Side-chain swaps in a minibinder against activation induced cytidine deaminase

The target is activation induced cytidine deaminase, with the sequence: MDSLLMNHKKFLYHFKNVRWAKGRHETYLCYVVKRRDSATSFSLDFGHLRNKNGCHVELLFLRYISDWDLDPGRCYRVTWFTSWSPCYDCARHVADFLRGNPNLSLRIFTARLYFCEDRKAEPEGLRRLHRAGVQIAVMTFKPLYEVDDLRDAFRTLGL

The minibinder starts as: DDDDLKLIEPILILNPFSTSDVKTDVTKSEINDDGTYTLTVTITDPDGDEKTTTLTLDKNIRVTPFVTSDGSVVLFLLKK

The two are predicted to dock like this:
């Protein structure tokens, strides 16, 4: 509900791809859920979540989608766009959820790879997700420029 | 602008090539007289083969593009 509103400056702050995001302790998760209804149609749901009261966004999403009464006869395709990749514990819970719901697939696009001091747990979590069939890719902000900027540059050069 | 904007469904433009070693280009046109603009996304493989996707968007829709490590493009759309 209120999760559809997003401050653009805050969005860029959290989704910029930097290795160490100083002061960026919160995780944002934008989700798209597509349910195949027929050969040519699907139902769509999208929104975003952020950490609440010590509960990670990945687990909040699992709670959310559990309320959908997923139909075993239908295919659900879930796409996550996250500011941080899942920690080990969340990766394990997600992999277990997917094992119990083989009609649901997940792909993750993340701005930054999360790792803790140990640095061994997060790689194993990502490998566990990969073995569960999860596609994971890093996404990097691509600056946009306008055609007018090129025209002005040519004018300055006298071309 | 610092205003809260409504998130609308992100657009995912999948890399159609068998390699993630691609080049991407994302450009935005001037605002047309009807209050729209054109966003052009081009994905090019190492052999020079191109996939071009063109979108017409209302001027009030702000686009934030991302390139994925598998060579696809994600467009986040925010509307005033």

Every structure and binding effect described here, however believable, is a computed prediction rather than a measurement.

Round 1. The binder takes two swaps, T to E at position 44 and S to T at position 69, and the pair is predicted to weaken binding greatly. In the starting design, the binder's T44 lies on strand 3 and has no lasting contact with the target. Its loop residue S69 rests against target V138 and hydrogen bonds to that residue's backbone through both main chain and side chain. The variant cannot be placed reliably on the target. Position 69 is the likelier cause because it sits in the interface, but a double swap cannot establish that. The starting design remains the incumbent, the best so far and the basis for the next variant.

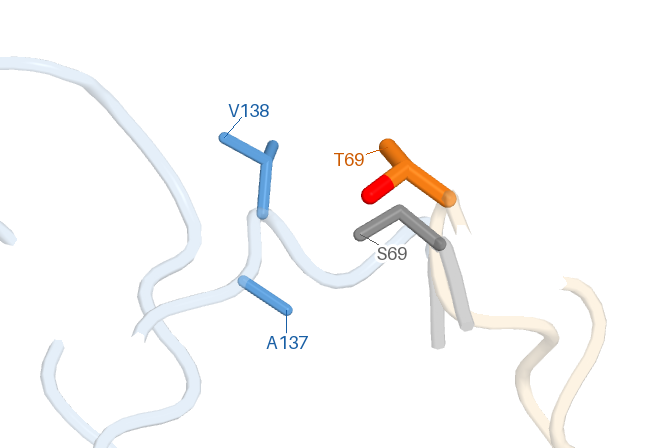
The S to T swap at binder position 69 beside target A137 and V138, with the old side chain in gray, the new one in orange and target residues in blue. Here and below, any dashes link polar atoms that lie close in one sampled model; the description keeps to bonds found in a majority of the models.

Round 2. A single swap, S to F at position 69, comes out far behind the incumbent in the prediction. Phenylalanine lacks the hydroxyl that serine offers to the backbone of target V138, and it brings a large ring into the loop. No dependable binding mode emerges, so the lost hydrogen bond and crowding are both possible explanations. Serine stays.

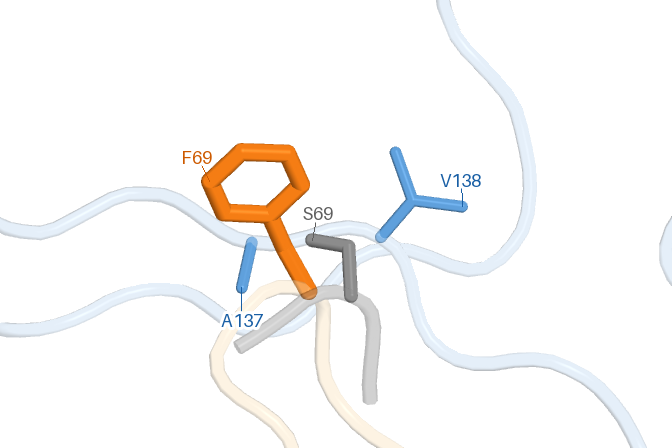
The S to F swap at binder position 69, overlaid on the earlier design's pose, with target A137 and V138.

Round 3. Swapping F to I at position 76 underperforms in silico. From strand 6, the binder's F76 reaches a hydrophobic cluster formed by target F11, F81 and M139. Isoleucine still meets the phenylalanines but loses the methionine. The binder also shifts, separating its P10 from target F81 and breaking the salt bridge between its K28 and target E146. The broad ring probably spans this cluster in a way that a shorter, branched side chain cannot, and F76 is retained.

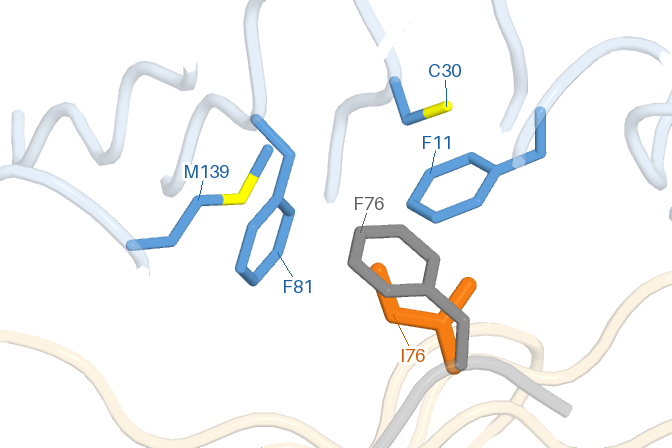
The F to I swap at binder position 76 among target F11, C30, F81 and M139.

Round 4. Swapping L to V at position 12 is predicted to strengthen binding. Leucine at this strand 1 position lies against target F109, whereas valine touches both F109 and F81. Other binder residues gain contacts too: P10 with target F46, T68 with target M139, and V74 with target F109. A reasonable inference is that the smaller side chain lets the surrounding hydrophobic surfaces settle closer together. The V12 variant becomes the incumbent.

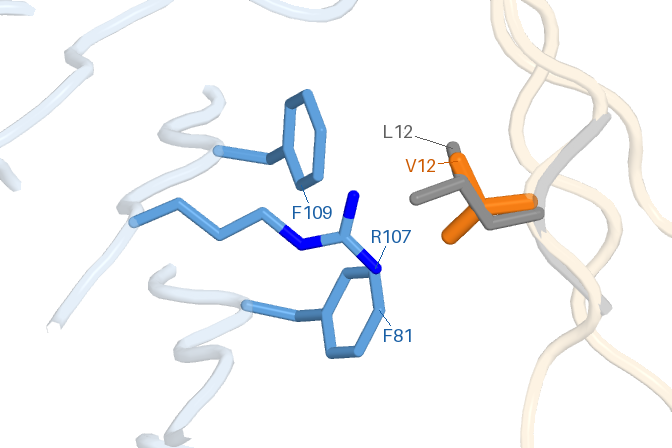
The L to V swap at binder position 12 with target F81, R107 and F109.

Round 5. The next swap, V to F at position 74, is predicted to be severely damaging. The incumbent's V74, on strand 6, nestles against target F81 and F109. An extra aromatic ring might seem a natural partner for them, yet the variant has no trustworthy modelled position on the target. Valine may already fill the available space, leaving no room for a ring however suitable its chemistry. The swap is dropped.

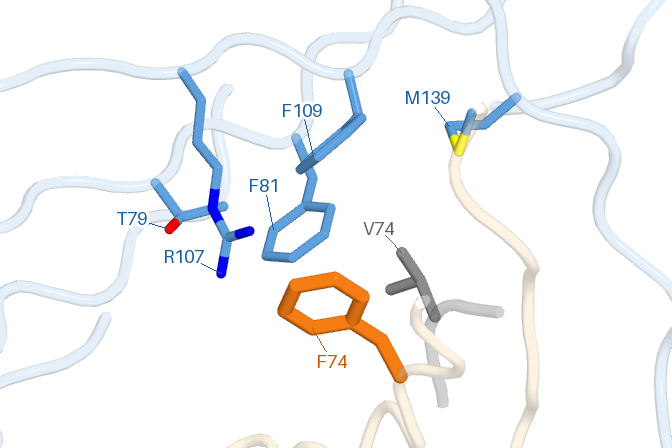
The V to F swap at binder position 74 with target T79, F81, R107, F109 and M139.

Round 6. With V to D at position 67, the design underperforms by a wide margin in silico. The binder's V67 belongs to strand 5, pairing its backbone with target T140 while lying against target K142. Aspartate could in principle attract that lysine, but the prediction yields no convincing complex in which to look for such a contact. Aspartate favors strand structure much less than valine does and is costly to remove from water, so it may undermine the backbone pairing. V67 stays.

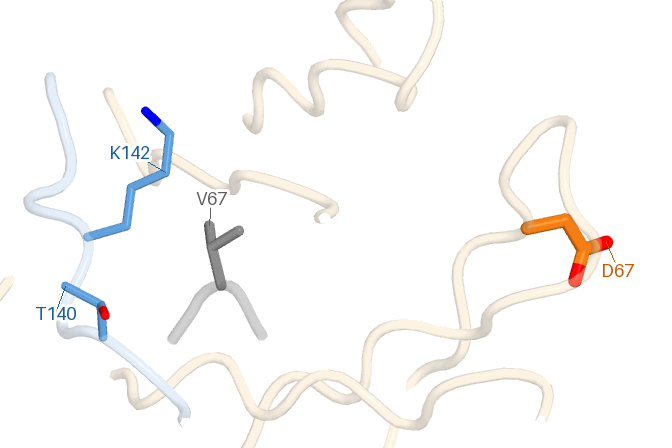
The V to D swap at binder position 67, superimposed on the earlier design's pose, with target T140 and K142.

Round 7. Swapping L to E at position 14 comes out far ahead in the prediction. Leucine in this binder loop only grazes target R107, while glutamate forms salt bridges with both R77 and R107. The binder's E9 also rearranges, leaving target L44 for a contact with V32, a salt bridge with K34 and a hydrogen bond to S43, while binder L5 loses its packing against target H8. The gain plausibly comes from giving a positively charged patch a complementary partner, perhaps helped by the changes around E9. E14 joins V12 in the incumbent.

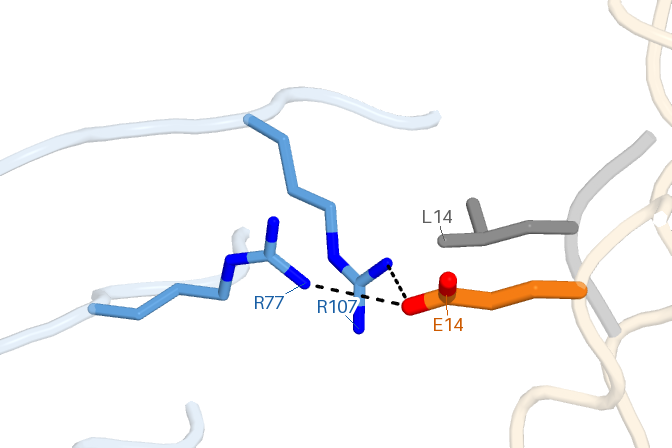
The L to E swap at binder position 14 with target R77 and R107.

Round 8. The swap S to Y at position 69 is predicted to weaken binding sharply. The incumbent's serine still hydrogen bonds to the backbone of target V138, and the tyrosine variant finds no reliable placement. Tyrosine does have a hydroxyl, but carries it at the far end of a bulky ring. Together with the phenylalanine result, and less cleanly the threonine one, this suggests that the site needs a very small side chain with its hydroxyl near the main chain. The incumbent stands.

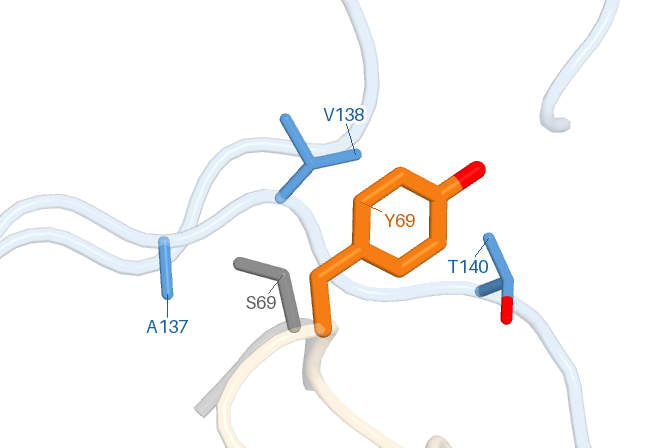
The S to Y swap at binder position 69 with target A137, V138 and T140.

Round 9. Two swaps arrive together, T to I at position 24 and L to F at position 78, and the variant outperforms the incumbent in silico. On binder strand 2, T24 only brushes target K142, whereas I24 makes a backbone hydrogen bond to it. Isoleucine's side chain cannot hydrogen bond, so any effect on that bond is presumably one of positioning. On strand 6, the binder's L78 has just a marginal contact with target N7, while F78 lies against the target's helical residues H8 and F11. Either swap or both could account for the gain, and both are carried forward.

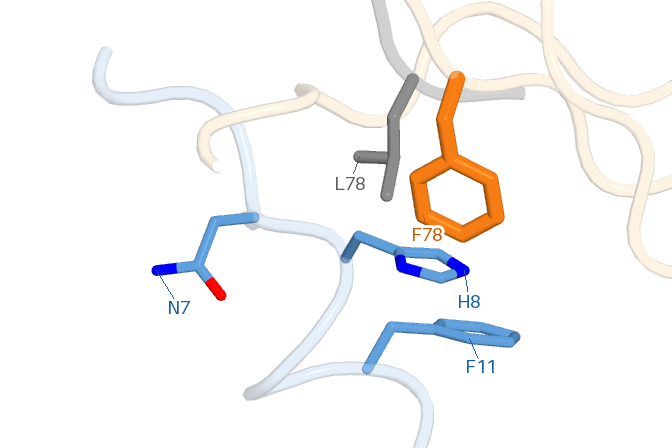
The L to F swap at binder position 78 with target N7, H8 and F11.

Round 10. Swapping P to L at position 10 comes out behind in the prediction. The binder's loop proline touches target F46 and F81, and leucine keeps those partners while adding V32. Next door, however, binder E9 loses its hold on target V32, K34 and S43. Proline's rigidity may shape the loop so that E9 can reach them, a service that extra hydrophobic contact apparently does not replace. P10 is kept.

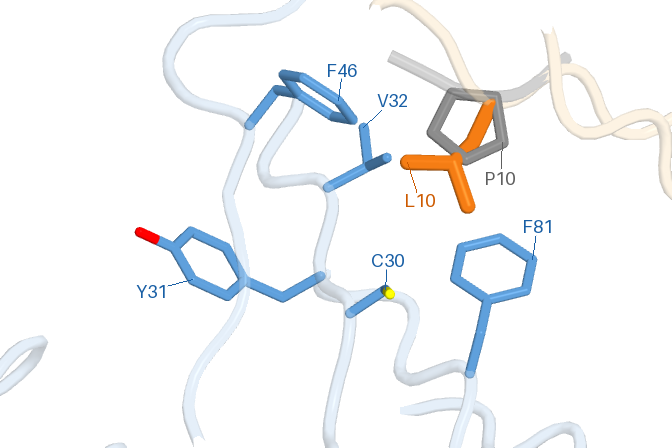
The P to L swap at binder position 10 with target C30, Y31, V32, F46 and F81.

Round 11. A swap of V to E at position 74 is predicted to be highly damaging. Glutamate sits against target F81 and F109 just as valine does, while binder E9 again loses its contacts with target V32, K34 and S43. Having the same neighbors does not make an interaction equally favorable: a carboxylate pressed against aromatic rings probably gives up water without gaining a charged partner. With round 5, this points to a site for something both compact and nonpolar. Valine remains.

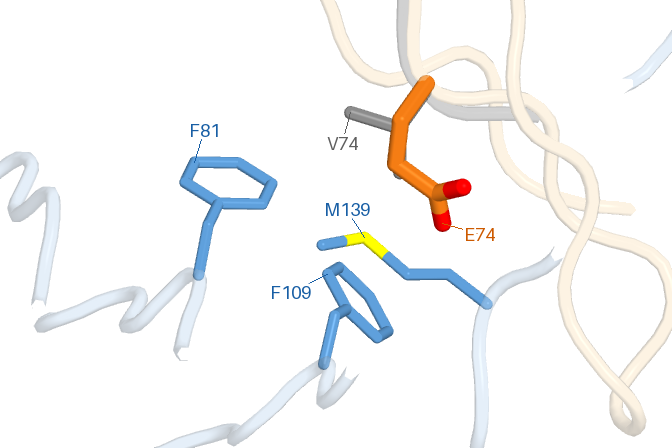
The V to E swap at binder position 74 with target F81, F109 and M139.

Round 12. Swapping L to A at position 5 is predicted to be tolerated, with essentially no change in standing. This binder loop residue makes a main-chain hydrogen bond with the backbone of target H8, and alanine preserves it. A few contacts appear elsewhere, including a hydrogen bond from binder T64 to target H8, without a net benefit. The leucine side chain seems to matter little, and the incumbent is unchanged.

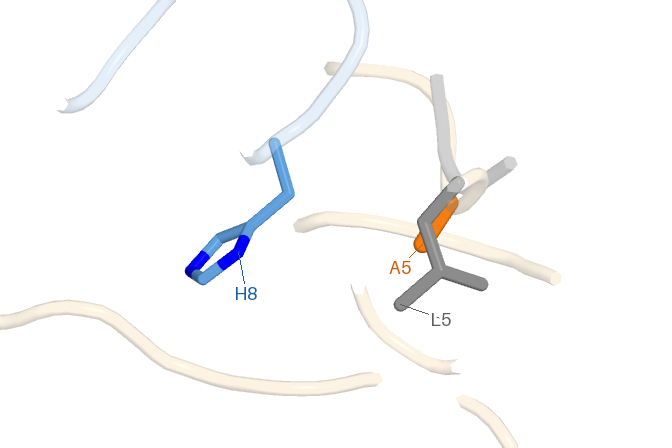
The L to A swap at binder position 5 with target H8.

Round 13. With P to D at position 46, the design comes out level in the prediction. Neither residue in this binder loop makes a persistent contact with the target, which probably explains why a change in both charge and flexibility has so little effect. The swap is not carried forward.

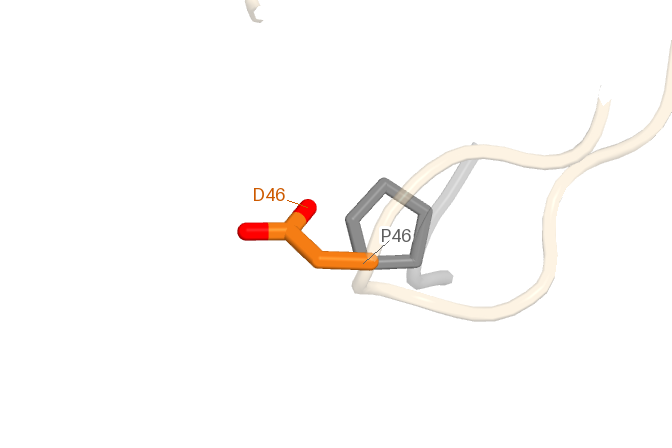
The P to D swap at binder position 46, with no target residue near enough to be drawn.

Round 14. Combining V to Q at position 12 with P to Y at position 65 is predicted to weaken binding. The binder's V12 touches target F81, R107 and F109; glutamine keeps F109 and hydrogen bonds to R107 but gives up F81. On strand 5, binder Y65 retains proline's backbone bond with target K142 and its contact with L144, and adds packing against K142. Elsewhere, binder V74 loses target F109, and binder E30 comes near the similarly charged target D148. Looser packing around the target's aromatic rings is a plausible cause, although neither swap is tested alone. Both are dropped.

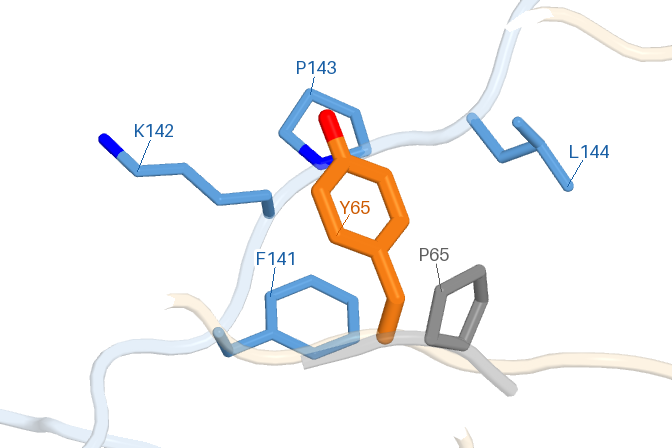
The P to Y swap at binder position 65 with target F141, K142, P143 and L144.

Round 15. Swapping V to L at position 26 performs about as well as the incumbent in silico. Valine on binder strand 2 touches target L144, and the longer leucine reaches K142 as well. Binder T64 also gains a hydrogen bond to target H8. The contacts do not explain why these additions bring no advantage, and V26 stays.

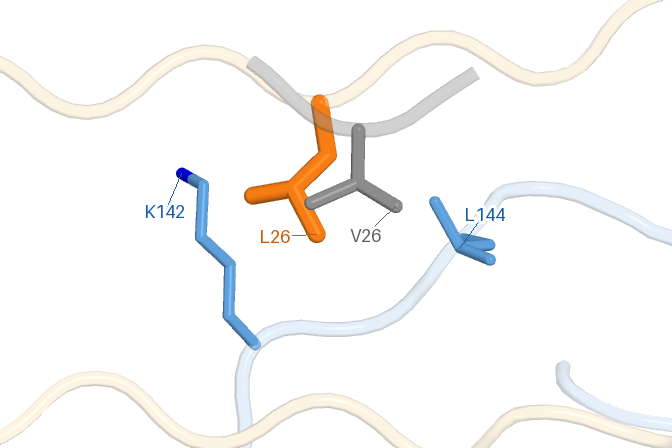
The V to L swap at binder position 26 with target K142 and L144.

Round 16. The swap D to V at position 70 leaves predicted binding about the same. Both side chains rest against target A137 from the binder loop that also carries S69. Elsewhere, binder T64 and F78 gain contacts with target H8 and N7 respectively, while binder E30 approaches the negative charge of target D148. Position 70 appears to accept charged or nonpolar chemistry at this size. The incumbent keeps D70.

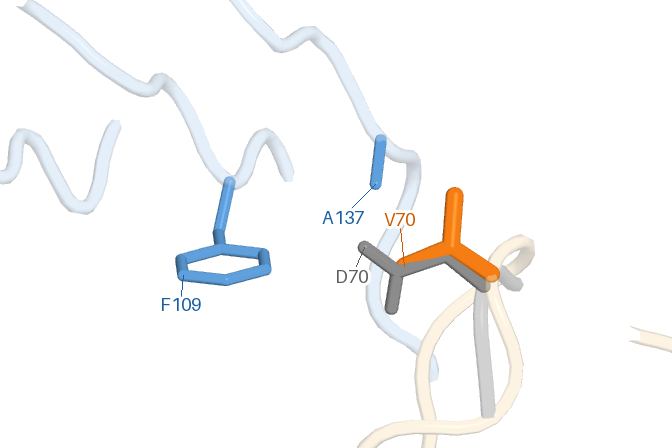
The D to V swap at binder position 70 with target F109 and A137.

Round 17. Pairing I to V at position 24 with F to S at position 66 is predicted to be tolerated, neither helping nor hurting overall. Binder V24 loses the bond that I24 makes to target K142. On strand 5, the binder's F66 lies against target F11, M139, T140 and F141, whereas serine touches F141 and hydrogen bonds to the backbone of T140. Binder V67 gains a further hydrogen bond to target T140 and binder F76 reaches target F141, while target K142 loses its backbone bond with binder P65 and its packing with V67. The new interactions may offset the losses, but the effects of the two swaps cannot be separated. Neither is adopted.

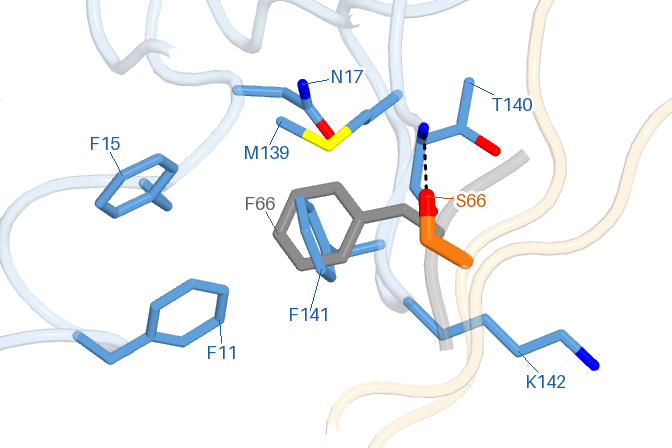
The F to S swap at binder position 66 with target F11, F15, N17, M139, T140, F141 and K142.

The best design overall is the incumbent from round 9, which comes out far ahead of the start in the prediction and has a confidently modelled interface. It carries L to V at position 12, L to E at position 14, T to I at position 24 and L to F at position 78.

Its sequence is: DDDDLKLIEPIVIENPFSTSDVKIDVTKSEINDDGTYTLTVTITDPDGDEKTTTLTLDKNIRVTPFVTSDGSVVLFLFKK

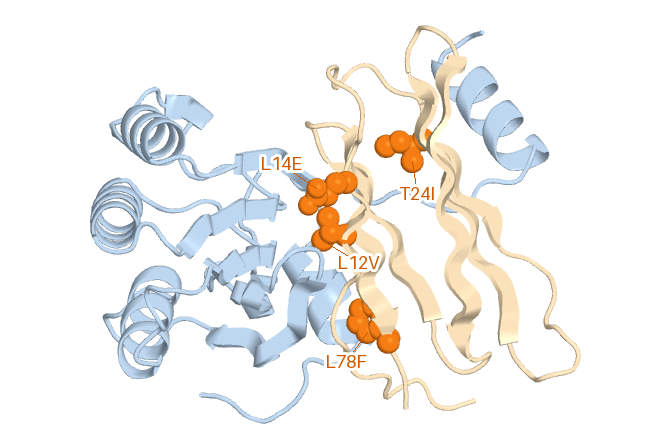
The whole final complex, with the target in pale blue, the binder in pale orange and the side chains that differ from the start as orange spheres.

The predictions favor a binder that pairs its backbone with the target's stretch from V138 to K142, using binder positions 65, 67 and 69. A strand-friendly valine suits position 67, and position 69 does best with serine, whose short side chain also bonds to the target's backbone. Beside this pairing, the target's hydrophobic surface of F11, F81, F109 and M139 calls for nonpolar side chains matched in size: compact valines at binder positions 12 and 74, and a broad phenylalanine at 76. Phenylalanine at 78 and isoleucine at 24 are favored as a pair.

Around that core, the predictions favor complementary charge, above all glutamate at binder position 14 facing target R77 and R107. Proline at binder position 10 is also preferred, possibly because it holds binder E9 near target K34 and S43. Binder positions 5, 26, 46 and 70 accept the swaps tried, as does 66 when changed along with 24. The changes to avoid, according to the predictions, are aromatic bulk at 69 or 74, negative charge at 67 or 74, and trading the ring at 76 or the proline at 10 for a branched aliphatic side chain.